The target is the Imm33-like domain-containing protein of Pseudoduganella armeniaca.

Target sequence: MQEIRCPFVACDLNMKVGIARNVREGARPIHGVRIVPDAAISGWFFWGGEEAPSDDPDFYLPLHGVHLYEWAPLVLPYLGLAPGWRFIVTEEYEDVYHGAGLD

Starting minibinder sequence: QIPPLTYEEIREIVEENGEEEAIRLFAKLLQAQGFKVTEEELEEMFERMLEAEDDEDEDRADDIVIAIAIILRAFEIRRTEDRRYARKKLKKGD

Predicted starting complex, target first:
Amino acid sequence: MQEIRCPFVACDLNMKVGIARNVREGARPIHGVRIVPDAAISGWFFWGGEEAPSDDPDFYLPLHGVHLYEWAPLVLPYLGLAPGWRFIVTEEYEDVYHGAGLD
Amino acid sequence: QIPPLTYEEIREIVEENGEEEAIRLFAKLLQAQGFKVTEEELEEMFERMLEAEDDEDEDRADDIVIAIAIILRAFEIRRTEDRRYARKKLKKGD
Repeated sequence: MQEIRCPFVACDLNMKVGIARNVREGARPIHGVRIVPDAAISGWFFWGGEEAPSDDPDFYLPLHGVHLYEWAPLVLPYLGLAPGWRFIVTEEYEDVYHGAGLD
Repeated sequence: QIPPLTYEEIREIVEENGEEEAIRLFAKLLQAQGFKVTEEELEEMFERMLEAEDDEDEDRADDIVIAIAIILRAFEIRRTEDRRYARKKLKKGD
């Protein structure tokens, strides 16, 4: 079990996440998935909306984890989840679950 | 399915071949997996990602490897999420 710290230390400044542009634009729900980290890649990917992620080549942007505090604070409580775990959240909804084939 | 390339494997391909040839190789890899992405689209994607979100202390070589790694993993996540997301959407609610 991973040791979880308070929210202000949840972000690792040295690692990047993949975050869809529409999360910063306020799309809901926010989906998150954690895959195995590798070097500077934290393994976290986030996107917004009720549709599957876009096929647009620039749908995801790299973002240092420290910026999640500003761009997507709603995801901060979940950053300690292990690879293979996922969530779907809004301000009023939460679904946290393990997904096969991502760990 | 074939596991995604690691950060080091991506870095080595870029260093050995240069950015332009590496992008061609990655586009072929994605196409072999069934994705509809051209070399030109992938190149534009990298250029936009490099311009969009960048700390002043990172150099271009590291940014390119990180962007490629994120892109390749995003395609794999999308393939997986399409199946599950469709089922979840159909059964939304109770």

All structures and binding outcomes described here are computed predictions, not measurements.

## Round 1: I70→Y/E81→I

Both mutations lie in the binder's fourth helix. I70 rests on target I41, F45 and P62, while E81 lies against target W47 and P53 and forms a salt bridge with R86. The predicted affinity conferred by the pair trails that of the starting design, which remains the incumbent.

Y70 reaches the target backbone at K16, S42 and G43, and I81 trades the salt bridge for contact with target V33. The tyrosine's new hydrogen bonds may not repay the cost of accommodating a large, polar-tipped ring.

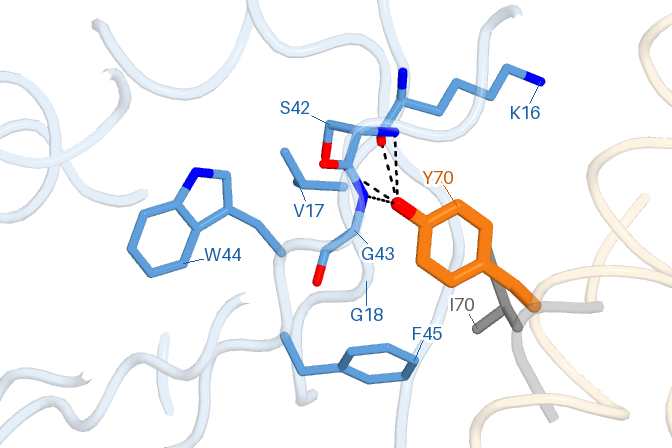
I70→Y near target K16, S42, G43 and F45, with the old side chain gray, the new one orange and target residues blue. Each close-up shows one of several predicted models, with close polar atoms joined by dashes; the description keeps to bonds found in a majority of the models.

## Round 2: E81→V/Y85→L

Binder E81 holds its charge beside target W47, P53 and R86; one turn along, Y85 touches target H31, E51 and A52. With these mutations, predicted binding rises, and the variant becomes the incumbent.

V81 keeps the contacts with W47 and P53, and L85 only that with target A52. Binder R84 moves away from the like charge of target R86 and pairs with target D95. Both this relief and a compact nonpolar group beside the tryptophan could contribute.

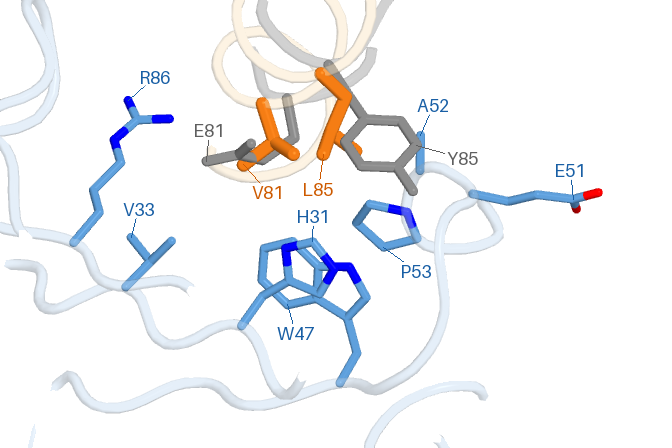
E81→V/Y85→L with target H31, W47, A52, P53 and R86.

## Round 3: Y7→W/D54→P

Y7, in the binder's first helix, touches target A39 and shares a backbone hydrogen bond with D38. Binder D54, in a loop, hydrogen-bonds to target H67. Of incumbent and variant, the better predicted binder is the incumbent, by a wide margin.

W7 keeps the tyrosine's contacts and adds target A40, whereas P54 lets go of H67. These changes hardly explain so large a loss; proline may also distort the loop.

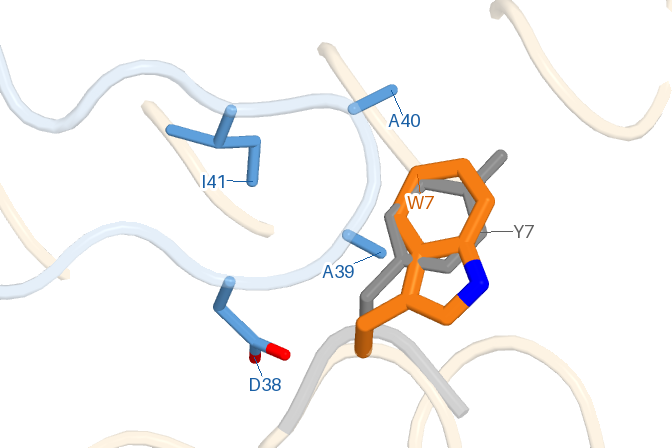
Y7→W beside target D38, A39, A40 and I41.

## Round 4: I71→K/D82→I/K89→R

In the fourth helix, I71 leans on target P57, while D82 grazes target A52 and K89 grazes target E50 and E51. There is reason to expect that these mutations weaken binding.

K71 hydrogen-bonds to the P57 backbone, and neither I82 nor R89 finds a lasting partner. The binder's links from D54 to target H67 and from E58 to target K16 disappear. A charged group may be a poor substitute for nonpolar contact with the proline ring.

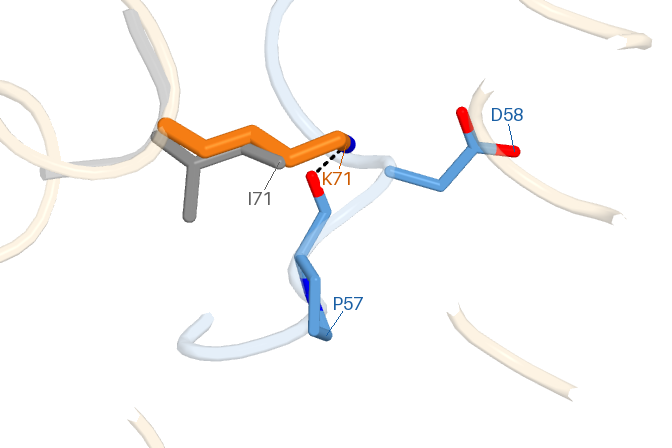
I71→K beside target P57 and D58.

## Round 5: V37→Y/A74→G/T80→N

The binder's loop residue V37 has no stable partner. In the fourth helix, A74 touches target Y60, and T80 hydrogen-bonds to target R86 and touches L102. The predicted affinity of the triple mutant exceeds that of the incumbent, and all three mutations are carried forward.

Y37 lies against target P57 and hydrogen-bonds to D56. N80 keeps both of the threonine's partners and adds a bond to the backbone of target A100, while G74 only skims target F45 and Y60. The tyrosine's reach plausibly helps by extending the interface, though its share is not isolated.

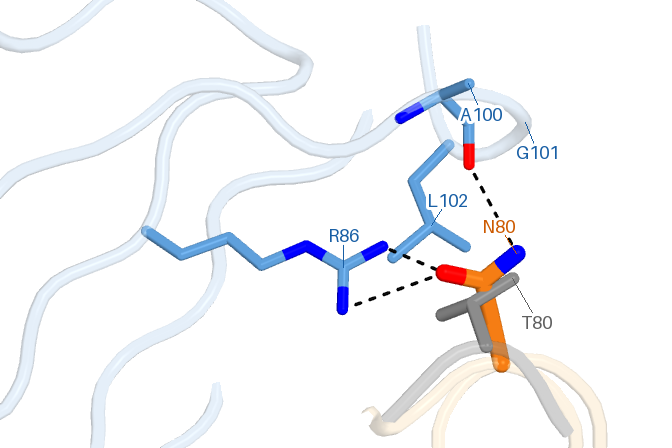
T80→N with target R86, A100, G101 and L102.

## Round 6: F35→L/N80→D/K91→G

The binder's loop residue F35 brushes target D55, N80 bonds to target R86 and A100, and K91 has no steady partner. Given these mutations, modelled binding stays about level, and the incumbent is retained.

L35 meets target P57. D80 forms a salt bridge with R86 but gives up the bond to A100, and binder F75 loses contact with P57. The gains and losses may roughly cancel.

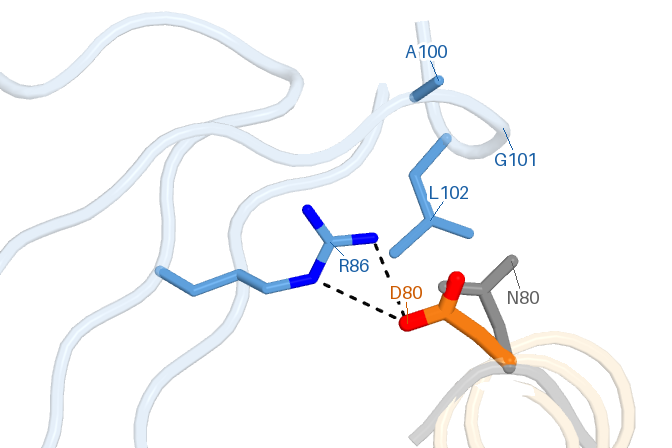
N80→D with target R86, A100, G101 and L102.

## Round 7: Y7→W/I71→Y/R78→I

Binder Y7 sits against target D38 to A40, I71 against target P57, and R78, also in the fourth helix, along target P53 to D55. Between the two designs, the incumbent is predicted to be much the better binder.

The variant cannot be placed reliably on the target, so no contacts are available to explain the result. Y7→W has now figured in two large losses, which makes it suspect without proving it responsible.

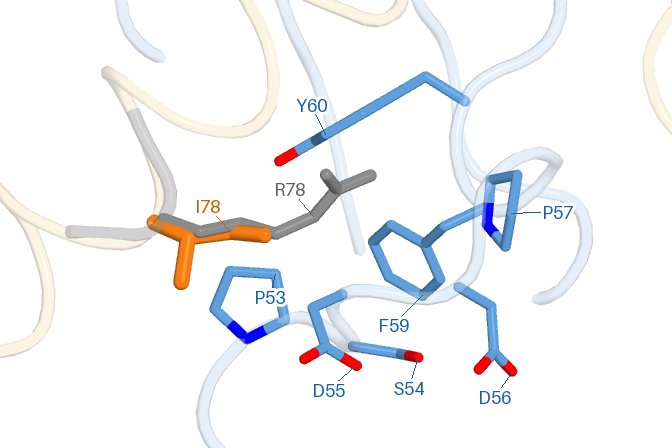
R78→I with target P53, S54, D55, P57 and Y60.

## Round 8: L30→F/I77→T/K91→E

L30, in the binder's second helix, touches target P57. In the fourth, I77 nestles among target V33, I35, F45 and W47, and K91 is unengaged. Weaker binding is to be expected from this combination.

T77 hydrogen-bonds to target Y60 but loses I35 and W47, and neither F30 nor E91 holds a contact. Threonine is probably too small and polar for this hydrophobic patch, although the loss at position 30 may also count.

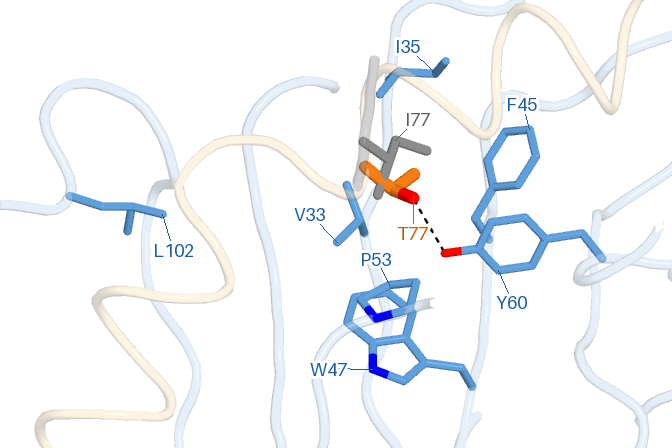
I77→T among target V33, I35, F45, W47 and Y60.

## Round 9: P3→L/I71→M

P3, near the binder's amino terminus, makes no steady contact, and I71 rests on target P57. The computed affinity conferred by these mutations surpasses the incumbent's, and the variant takes its place.

L3 remains unengaged and M71 meets the same proline, so the contacts do not explain the gain. Flexible, nonpolar methionine may simply fit the ring more comfortably.

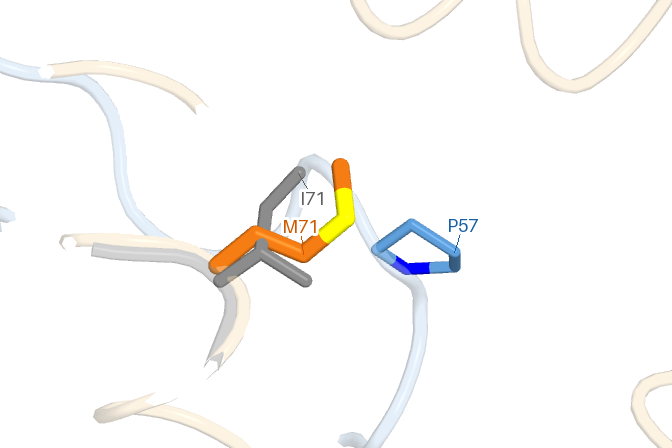
I71→M beside target P57.

## Round 10: D55→E/R78→F

The binder's loop residue D55 grazes target H67. Binder R78 lies on target P53, hydrogen-bonds to its backbone and forms a salt bridge with the target's own D55. With both mutations, predicted binding drops.

E55 finds no stable partner. F78 lies along target S54 and D55, but a phenyl ring offers neither charge nor a hydrogen-bond donor, which probably matters beside this acidic loop.

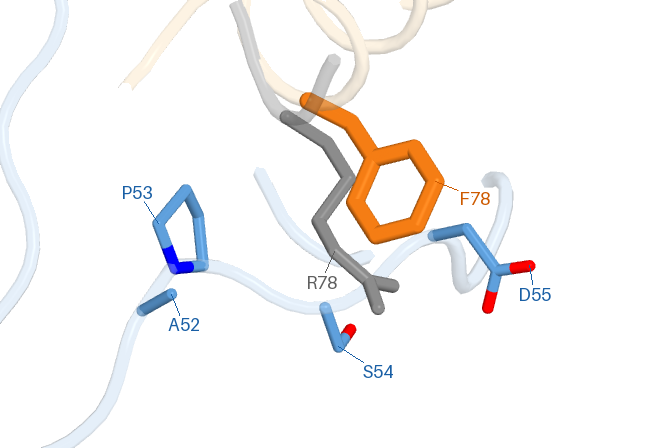
R78→F beside target A52, P53, S54 and D55.

## Round 11: E53→S/I70→Y

The binder's loop residue E53 pairs with target K16, hydrogen-bonds to both side chain and backbone of H64, and touches L63 and H67. Binder I70 sits among target G18, I41, F45 and Y60. The better predicted binder of the two is the incumbent, by far.

S53 touches only target P62. Y70 again bonds to the target backbone, and binder R73 loses its salt bridge to target D38. Losing a polar anchor may compound the strain of a bulky ring at position 70.

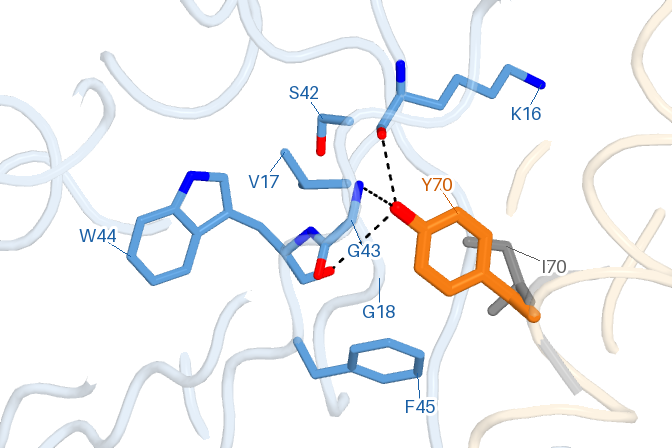
I70→Y near target K16, G18, G43, W44 and F45.

## Round 12: A69→L/R73→K/R78→F

Along the fourth helix, A69 touches target I41, R73 lies over target I35 and F45 while pairing with D38, and R78 holds target P53 and D55. There is reason to expect weaker binding from these mutations.

L69 adds contact with D38, while binder Y7 loses its packing against that target loop. K73 keeps the nonpolar contacts, but neither it nor F78 makes a salt bridge. The two missing ion pairs are a likely cost.

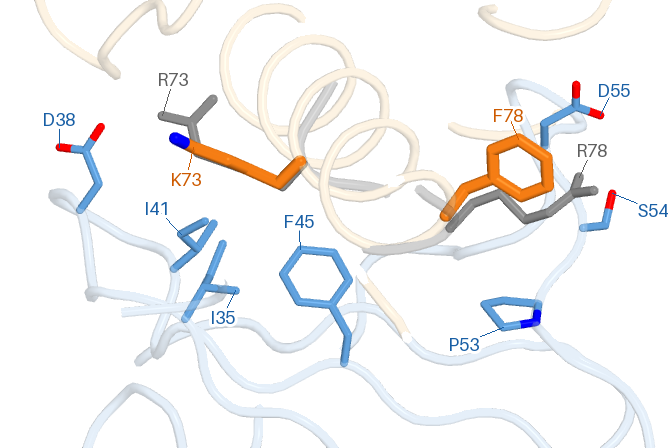
R73→K/R78→F with target I35, D38, F45, P53 and D55.

## Round 13: P4→E/R73→K/R78→Y

Binder P4 has no steady partner, whereas R73 and R78 pair with target D38 and D55, respectively. The affinity predicted for this variant falls short of the incumbent's.

E4 is unengaged, K73 again misses D38, and Y78 lies on target S54 and D55 much as phenylalanine does. Binder E53 also loses its hold on target H64. Positive charge alone seems insufficient at position 73, perhaps because lysine lacks arginine's reach.

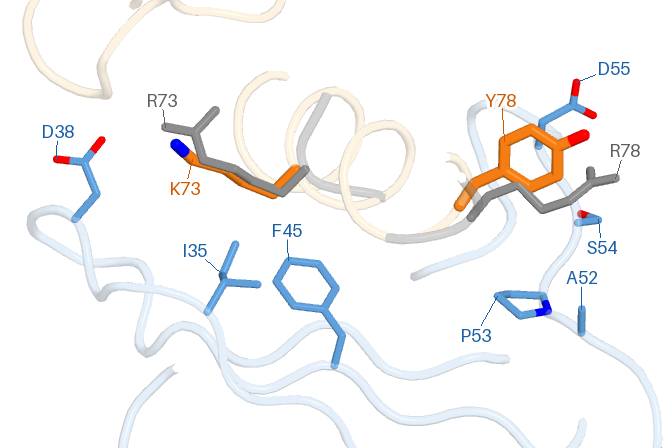
R73→K/R78→Y with target I35, D38, F45, S54 and D55.

## Round 14: A52→E/R78→F

The binder's loop residue A52 touches target L61, and R78 bonds to target P53 and D55. Given this pair of mutations, modelled binding declines.

E52 keeps L61 and gains a salt bridge to target R21, but neighboring E53 loses its bond to the backbone of target H64. F78 again lacks the arginine's polar links. The new ion pair apparently fails to make up for what is lost.

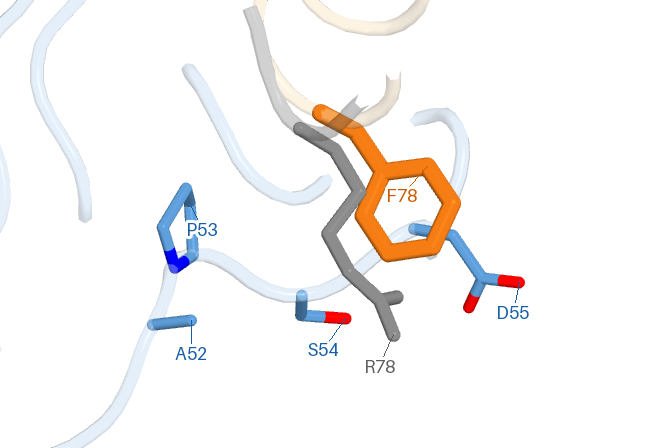
R78→F alongside target A52 through D55.

## Round 15: D63→Q/N80→Q/R84→K

In the fourth helix, D63 brushes target K16, N80 hydrogen-bonds to target R86, and R84 rests on target Y97. Neither design is predicted to be clearly the better binder, so the incumbent stays.

Q63 has no lasting contact, Q80 touches target L102, and K84 only skims target R86 and A100. Binder E58 gains a salt bridge to K16. These positions appear tolerant, or else the new contacts offset the old.

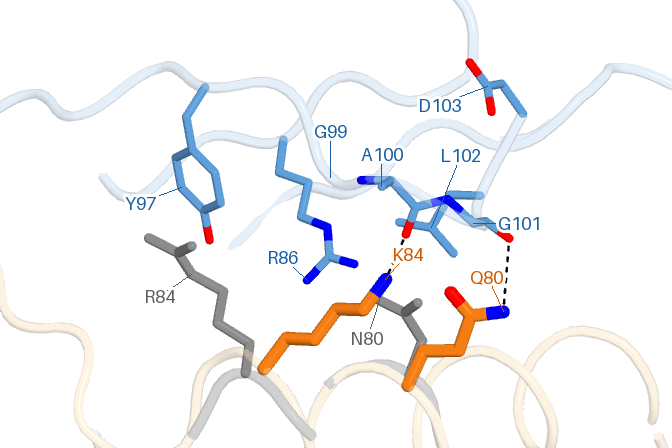
N80→Q/R84→K with target R86, Y97, A100 and L102.

## Round 16: E53→S/D55→E

Binder E53 engages target K16, L63, H64 and H67, while binder D55 just reaches H67. These mutations can be expected to make binding weaker.

S53 is left with target P62 alone. E55 takes over the salt bridge to K16, yet the hydrogen bonds to H64 are not replaced. This suggests that E53 supplies a particular geometry as well as a charge.

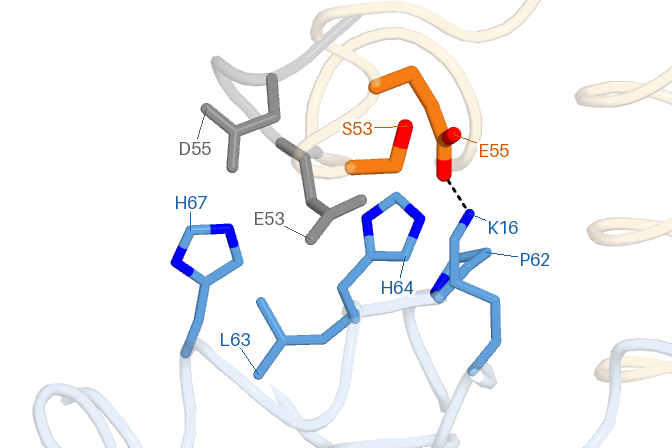
E53→S/D55→E with target K16, P62, H64 and H67.

## Round 17: E53→T/D55→S/N80→T

Binder E53 bridges target K16 and H64, D55 lightly touches target H67, and N80 bonds to target R86. The computed affinity conferred by the three mutations trails that of the incumbent.

T53 scarcely reaches target K16 and P62, S55 has no steady partner, and T80 touches target L102 without the bond to R86. Like serine, threonine seems too short to stand in for glutamate at position 53, and it too lacks the charge.

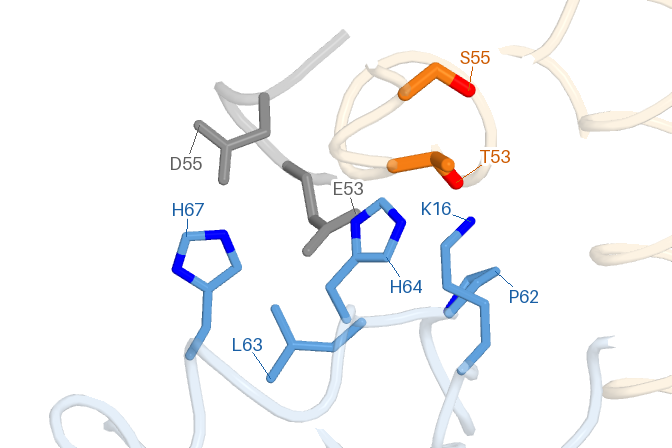
E53→T/D55→S with target K16, P62, H64 and H67.

## Round 18: A52→E/D55→E

These mutations flank binder E53, where A52 touches target L61 and D55 grazes target H67. With both in place, predicted binding falls.

E52 again pairs with target R21, and E55 lies against target H64. As in round 14, however, E53 loses target L63 and its bond to the H64 backbone. The recurrence suggests that glutamate at position 52 draws its neighbor out of place.

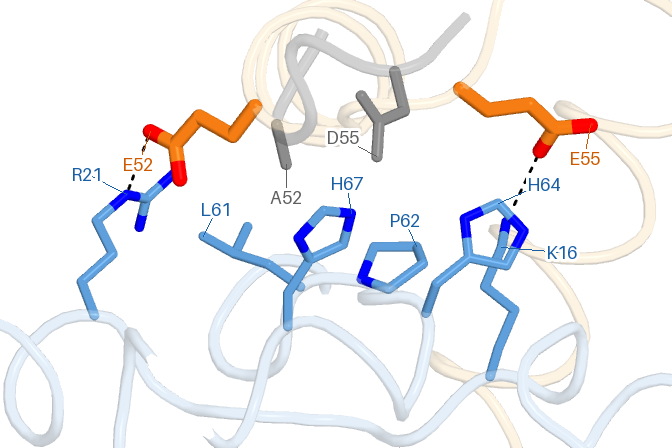
A52→E/D55→E with target R21, L61, H64 and H67.

## Round 19: Y37→I/E53→Q/D55→E

Binder Y37 holds target D56 and P57, E53 bonds to target K16 and H64, and D55 skims target H67. Of the two designs, the incumbent is the better predicted binder.

I37 loses touch with the target, and Q53 meets only target P62, although E55 hydrogen-bonds to H64. Glutamine has glutamate's length yet fails to keep its contacts, hinting that charge matters here; removing the tyrosine may add to the loss.

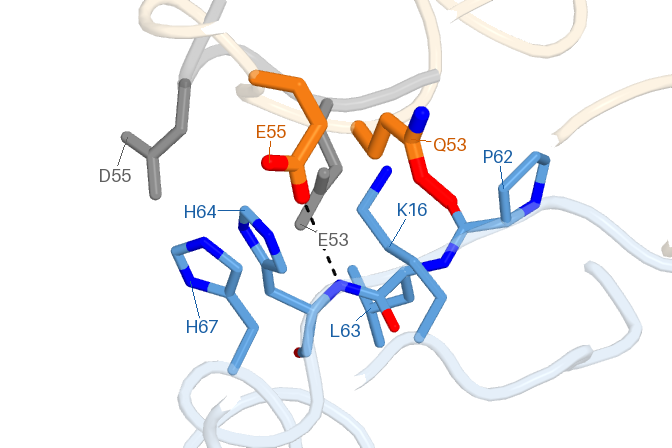
E53→Q/D55→E with target K16, P62, H64 and H67.

## The resulting design

The best design is the incumbent from round 9, which carries P3→L/V37→Y/I71→M/A74→G/T80→N/E81→V/Y85→L. It is predicted to bind far better than the starting design, and its interface is modelled with confidence.

Final sequence: QILPLTYEEIREIVEENGEEEAIRLFAKLLQAQGFKYTEEELEEMFERMLEAEDDEDEDRADDIVIAIAIMLRGFEIRRNVDRRLARKKLKKGD

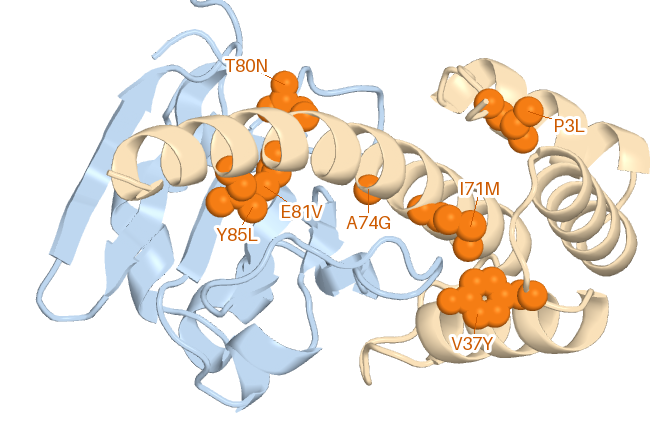
The final complex, with the target pale blue, the binder pale orange and side chains that differ from the start as orange spheres.

The predictions favor a helix that lays aliphatic side chains on the target's hydrophobic surface: I70 against target I41, F45 and Y60, I77 against I35, F45 and W47, and V81 against W47 and P53. Target P57 appears best served by nonpolar neighbors such as binder M71, together with Y37, whose hydroxyl can also reach target D56.

Around this core, the favored designs keep three charged anchors: glutamate at 53 for target K16 and H64, arginine at 73 for target D38, and arginine at 78 for target D55 and the P53 backbone. They also retain Y7 beside target D38 to I41. Binder positions 63, 80 and 84 seem to accept other polar residues.

Because mutations always come in groups, individual liabilities are inferred. On that footing, the predictions disfavor tryptophan at binder position 7, proline at 54, tyrosine at 70, lysine at 71, threonine at 77 and glutamate at 52. Most consistently, they disfavor replacing or displacing a charged anchor, even when a new salt bridge or hydrogen bond appears nearby.